Scientist: The target is a DUF1330 domain-containing protein from Actinomycetota.

Target sequence: MTGGITSNEDQTARLRKRAENSPGRPLVMLNINRYQSAIDFPDGEIYRAYMAAIQHSVGAVGGSVLWRAEVEGSVVGDLDGFHEVLAVWYPTHDAFLALPTADGAKEMFRYRRICVETAHIIELSDFSTPSV

Starting minibinder: MTEEELVEKFREEANKIARNSKNREEFKEKVAKLKAKFTKKFKKLGVDLDDIEYIFEKVMWLEQ

Predicted complex (target, then binder):
Amino acid sequence: MTGGITSNEDQTARLRKRAENSPGRPLVMLNINRYQSAIDFPDGEIYRAYMAAIQHSVGAVGGSVLWRAEVEGSVVGDLDGFHEVLAVWYPTHDAFLALPTADGAKEMFRYRRICVETAHIIELSDFSTPSV
Amino acid sequence: MTEEELVEKFREEANKIARNSKNREEFKEKVAKLKAKFTKKFKKLGVDLDDIEYIFEKVMWLEQ
């Protein structure tokens, strides 16, 4: 897959390998989202419902949305047209992998399909005390 | 064919599309056609439309 919203086989395999190798290690998933134009980001009711659904299901697996920030634009590189970045913390890889079956997940994925045009998810180590 | 077997077949086909598509537009087009095909198959098993879309979202979340 050359674009868009899903991981490829190699990305998924590496994620699962990290889960096996570090079963208790917390992590942050950095989400970079472009929303459908009809959603009226960030004020629309459907967008707000999607955020509530994310917080519910992420909470159900023990995770937390650490912060969300609107994208002002690219400074280096080309991510123009993306709207929002979310840092979502999970206590373990297994918690992240359980998200699709968490309480409320069906509704969360329904809103995601409506709201999200394009997404990237980047796994970061837990950085509660960054060294920089 | 059971629902689980059909889900796995959808996953295999989606992975092939992801590997073989040249760009995002081609990927979206081929996935839409795949979803239409599998929607008919899941309906024959009695799965309602909301559950079918949920299956697609779960599979497409992480390529498997």

All structures and binding outcomes here are predictions, with no experimental measurements behind them. What does W61Y do in the binder's third helix?

Colleague: It scores about level with the starting design, which remains the incumbent. Tyrosine rests against the same target residues as tryptophan, F96, P100, F109, R112 and I121, and adds a backbone hydrogen bond to target S7. This largely hydrophobic patch seems to accept either ring.

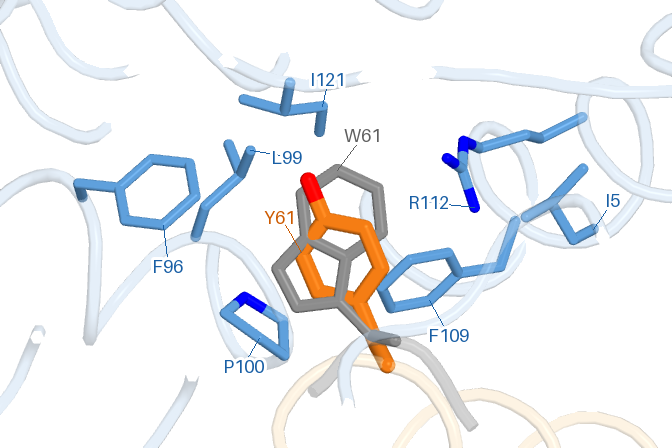
W61Y near target F96, P100 and F109, with the old side chain gray, the new one orange and target residues blue. The close-ups each come from a single predicted structure, whose polar contacts are dashed; the text follows the consensus of the predictions, so the two can differ.

Scientist: What about A18L+Q64K?

Colleague: That mutant is a better predicted binder and becomes the incumbent. In the first helix, A18 only grazes target M1, whereas leucine reaches target N8. At the binder's tail, Q64 has no stable partner, but lysine hydrogen-bonds to target T6 and the S7 backbone. Both substitutions engage the target's N-terminal stretch, so neither gets sole credit.

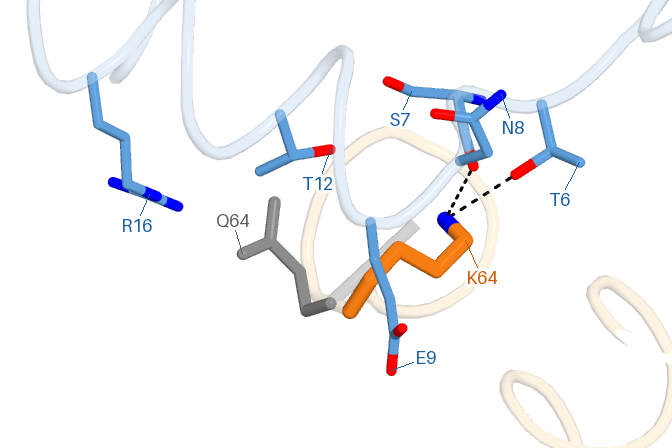
Q64K beside target T6, S7 and E9.

Scientist: How does D51K fare?

Colleague: It scores far below the incumbent. D51, in the third helix, forms a salt bridge with target K106, and the mutant has no reliable binding position. Lysine probably turns that attraction into repulsion.

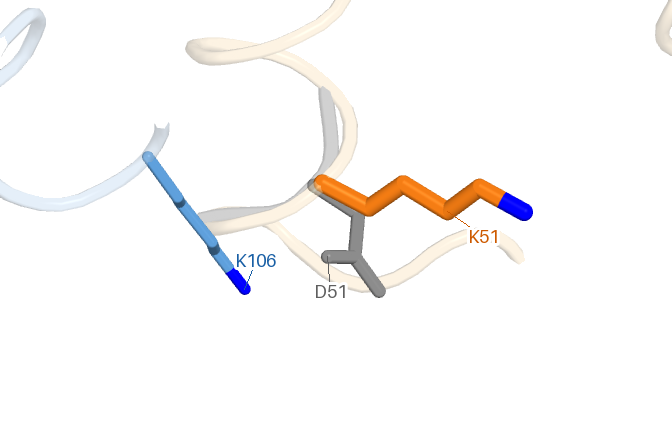
D51K overlaid on the earlier pose, with target K106.

Scientist: And M60N+K64L?

Colleague: The pair is expected to hurt badly, leaving the binder's placement uncertain. Binder M60, in the third helix, lies against target T6, and asparagine is shorter and more polar. Leucine cannot make the side-chain hydrogen bonds available to binder K64. Either loss could matter.

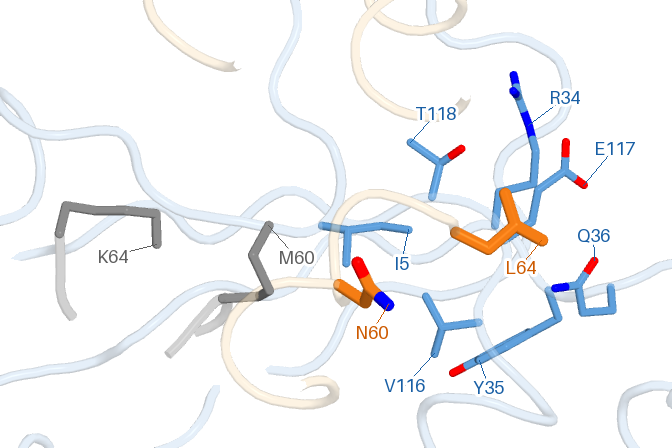
M60N+K64L overlaid on the earlier pose, with target I5, R34, Y35 and T118.

Scientist: What happens with E57I, in the third helix?

Colleague: It is a much poorer predicted binder, with no dependable complex. Glutamate leans on target F109 while forming a salt bridge with target R113. Isoleucine offers nonpolar surface but no charge, which suggests that the pairing with arginine matters.

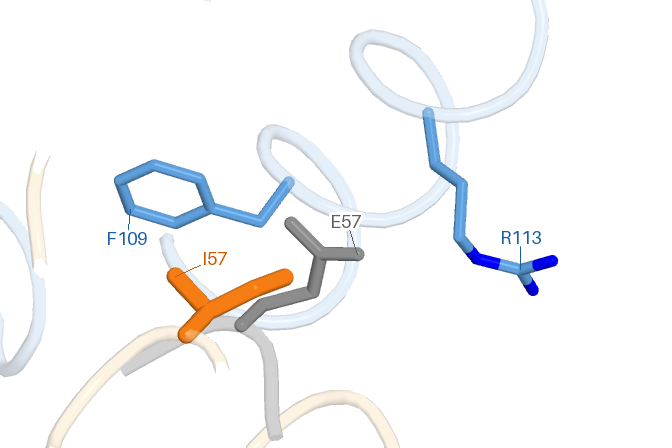
E57I beside target F109 and R113.

Scientist: How about R24T+E57G?

Colleague: This mutant scores far below the incumbent and cannot be placed with confidence. R24, in the second helix, hydrogen-bonds to target T118 and the G3 backbone, which threonine may be too short to reach. Glycine gives up the bridge to target R113 and may loosen the helix. Their separate costs are unknown.

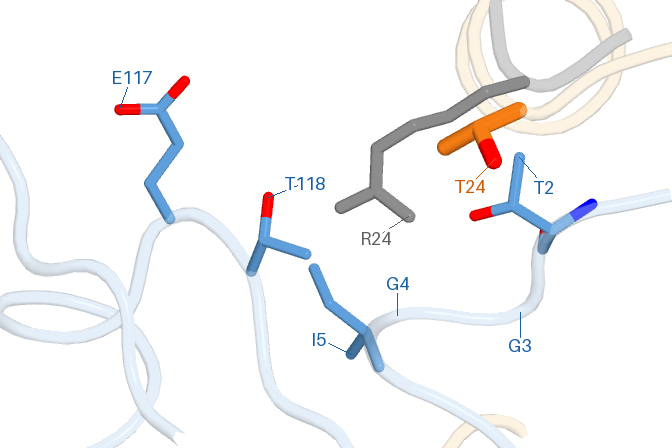
R24T overlaid on the earlier pose, with target G3, E117 and T118.

Scientist: What does L18Q+L62N give?

Colleague: It is expected to be a far weaker binder, with no settled arrangement on the target. Binder L18 touches target N8, while L62, just past the third helix, sits against target L15 and F96. Polar amides plausibly replace this packing poorly, though either substitution could be responsible.

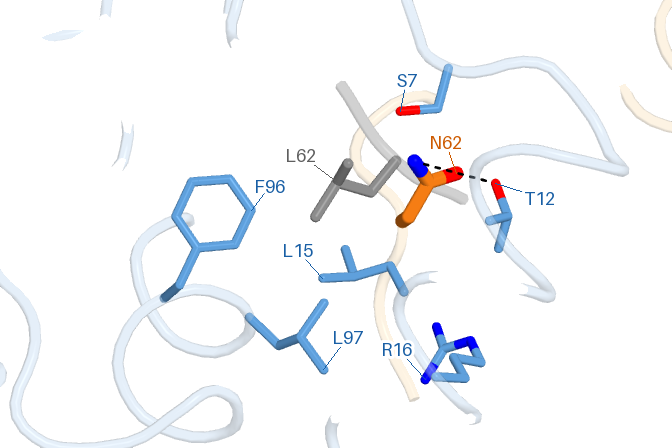
L62N among target T12, L15 and F96.

Scientist: And L62Y alone?

Colleague: That is also expected to hurt greatly. Tyrosine may be too bulky or too polar for the spot leucine occupies beside target L15 and F96. Without a trustworthy model of the mutant complex, that remains an inference.

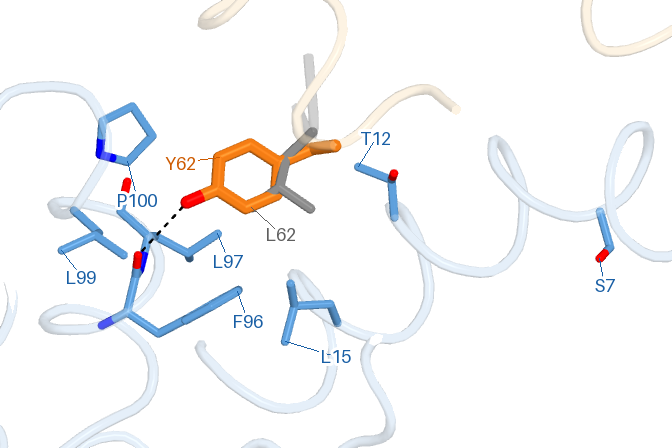
L62Y near target L15, F96 and L97.

Scientist: What about W61V?

Colleague: Valine makes a much poorer predicted binder, lacking a clear binding mode. It probably cannot span the target patch that tryptophan covers, including F96, F109 and I121. Since tyrosine is tolerated, a broad aromatic face appears to be the useful feature.

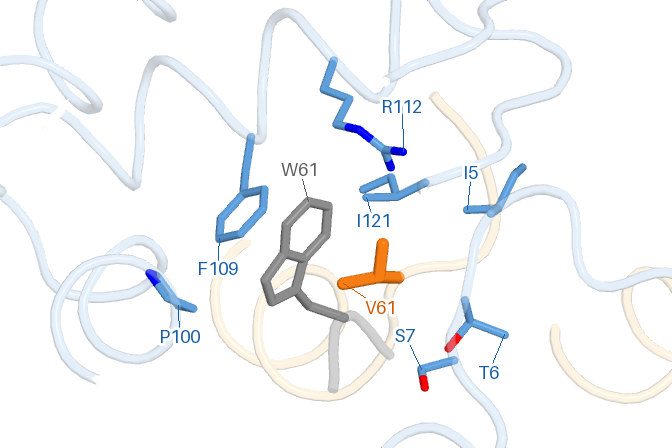
W61V overlaid on the earlier pose, with target P100, F109, R112 and I121.

Scientist: How does K58I, in the same helix, compare?

Colleague: It scores below the incumbent. Isoleucine keeps lysine's contact with target P100 and adds target F109. Elsewhere, however, binder R24 loses its hydrogen bond to target G3, and target T6 loses its packing with binder F27 and its hydrogen bond with binder K64. Those losses may outweigh the local gain.

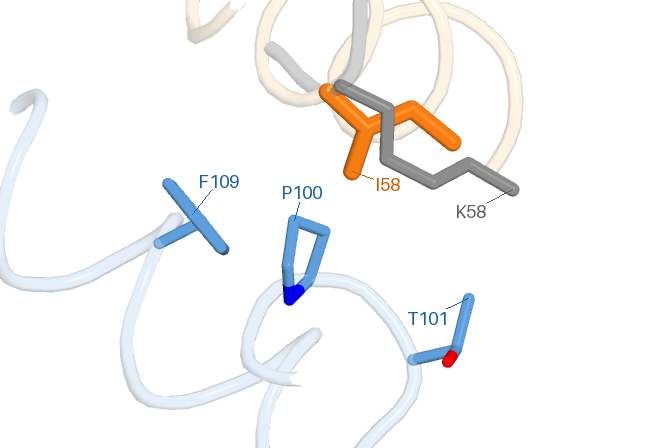
K58I beside target P100, T101 and F109.

Scientist: What does E57D do?

Colleague: It is expected to help, and this mutant becomes the incumbent. Aspartate keeps both the contact with target F109 and the salt bridge to target R113, consistent with a need for negative charge. Binder R24 loses its bond to target G3, so the contacts don't explain why the shorter acid is favored.

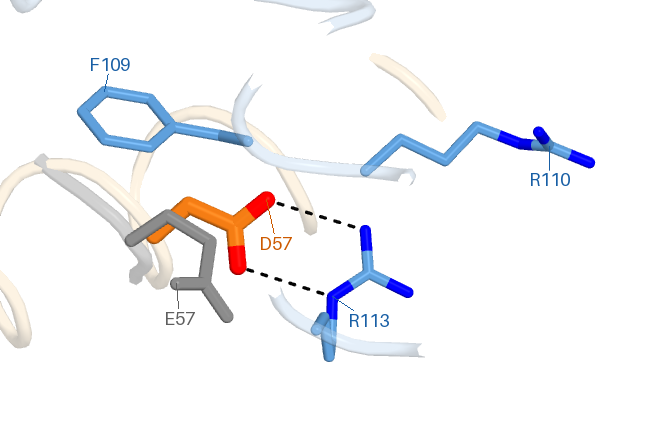
E57D beside target F109, R110 and R113.

Scientist: And L62K+K64R, in the tail?

Colleague: Together they score far below the incumbent, and no convincing complex emerges. Lysine brings a charge to where leucine meets the target's hydrophobic L15 and F96. Arginine stays positive but may alter the hydrogen bonds to target T6 and S7. The effects cannot be separated.

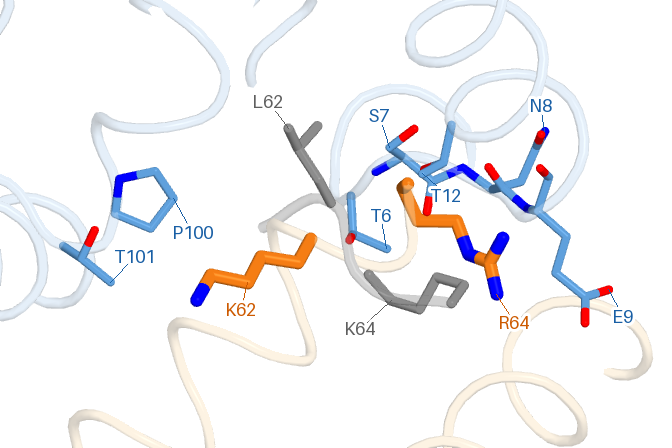
L62K+K64R overlaid on the earlier pose, with target T6, S7, N8 and P100.

Scientist: What comes of N15T+E63R?

Colleague: The mutant is expected to be a stronger binder and takes over as incumbent. In the first helix, threonine still touches target E9 but loses asparagine's hydrogen bond to it. In the tail, E63 only brushes target R16, whereas arginine hydrogen-bonds to target T6 and the S7 backbone and lies along N8, E9 and T12. Its backbone also bonds to target T12 and R16. Binder K64 gives up its bonds to T6 and S7, so R63 seems to inherit that role, although neither substitution is assessed alone.

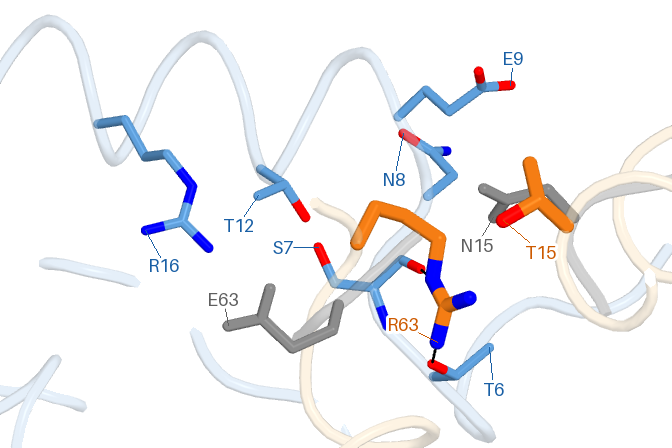
N15T+E63R with target T6, S7, E9 and T12.

Scientist: How about K28L+R63F?

Colleague: It is a poorer predicted binder, and it shifts on the target. In the second helix, K28 hardly reaches target E117, and leucine finds no lasting partner. Phenylalanine merely skims target N8, losing arginine's hydrogen bonds, while binder R24 loses its bond to target T118. The lost polar network is a plausible cause, but K28L may contribute.

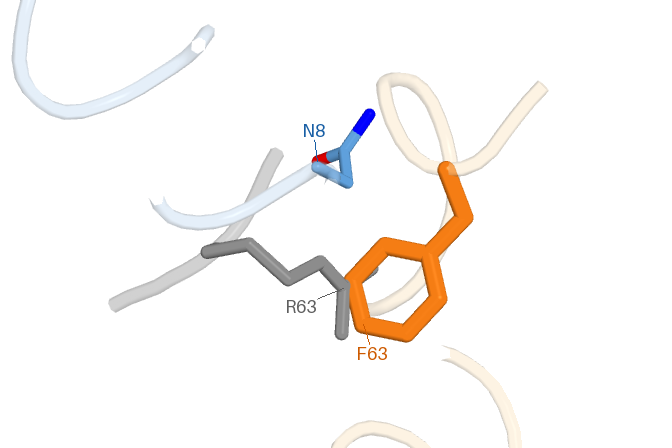
R63F near target N8, with the old binder overlaid on the new pose.

Scientist: What about E53Y+K58E, both in the third helix?

Colleague: They are expected to hurt severely, and the binding geometry becomes uncertain. Tyrosine removes the salt bridge from binder E53 to target R113. K58E reverses a charge that only lightly meets target P100, T101 and F109. The bridge is the more obvious loss, but it isn't isolated.

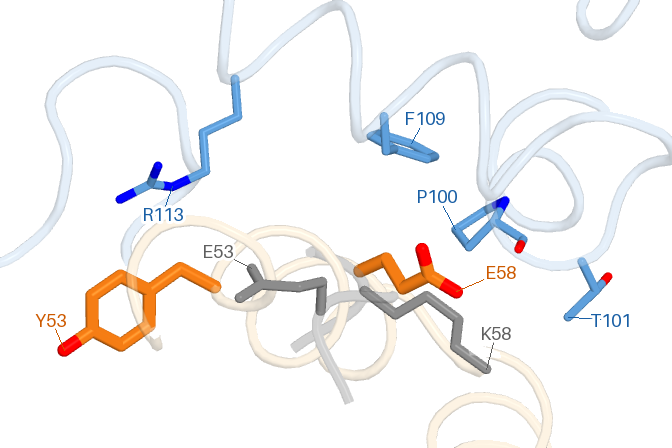
E53Y+K58E with target P100, T101, F109 and R113.

Scientist: And D57T?

Colleague: It scores far below the incumbent, with no reliable fit. Aspartate touches target F109 and pairs with target R113, whereas threonine is polar but neutral. As with isoleucine, lost charge is the likely problem, though both side chains also branch near the backbone, which helices disfavor.

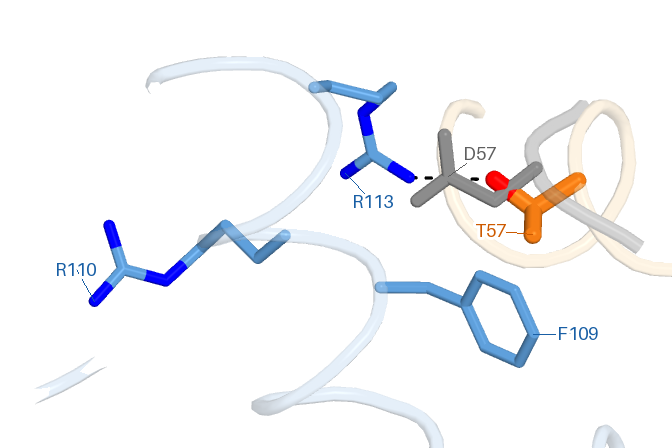
D57T beside target F109, R110 and R113.

Scientist: What does W61F do?

Colleague: Predicted binding is about unchanged, so the incumbent keeps tryptophan. Phenylalanine covers the same target residues, F96, P100, F109, R112 and I121, and adds a backbone hydrogen bond to target S7. An aromatic ring seems sufficient even without a polar group.

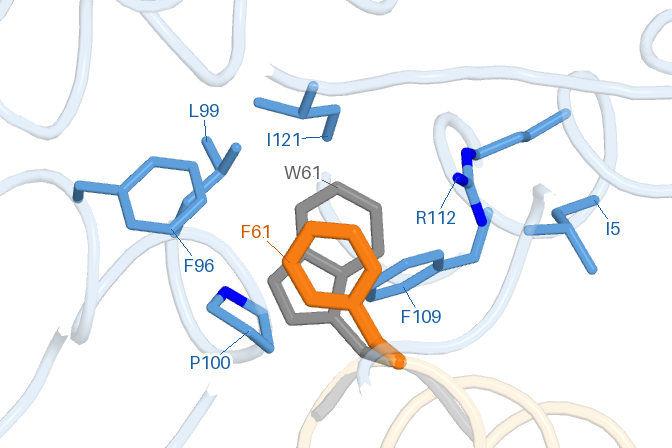
W61F among target F96, P100, F109 and I121.

Scientist: Which design is best overall?

Colleague: The one carrying N15T+A18L+E57D+E63R+Q64K. It scores far above the start, and its interface is modelled with confidence.

Final sequence: MTEEELVEKFREEATKILRNSKNREEFKEKVAKLKAKFTKKFKKLGVDLDDIEYIFDKVMWLRK

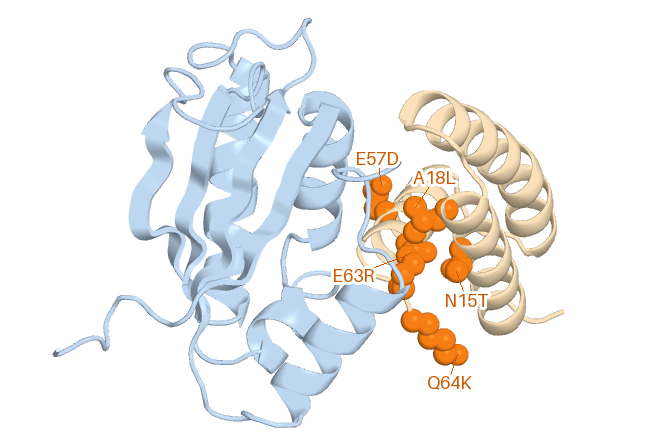
The final complex, with the target pale blue, the binder pale orange and side chains that differ from the start as orange spheres.

Scientist: So what does this target want from a binder?

Colleague: The predictions favor an aromatic residue at binder position 61, over the target's F96, P100 and F109 patch, with leucine at 62 against target L15. They favor acids facing the target's positive charges: binder D51 for K106, and position 57, preferably aspartate, for R113, probably supported by binder E53.

The target's N-terminal stretch appears to suit packing from binder L18 and hydrogen bonds from a long, basic tail residue such as R63, though that evidence comes from paired substitutions, as it does for binder R24 and M60. Binder R19, F27 and Y54 also line the modelled interface, but their preferences are untested.

The predictions argue against reversing the charge at binder position 51, neutralizing 57, shrinking 61 to valine, or placing tyrosine, and probably other polar residues, at 62. Extra hydrophobic contact, as at 58, need not help when contacts elsewhere are lost.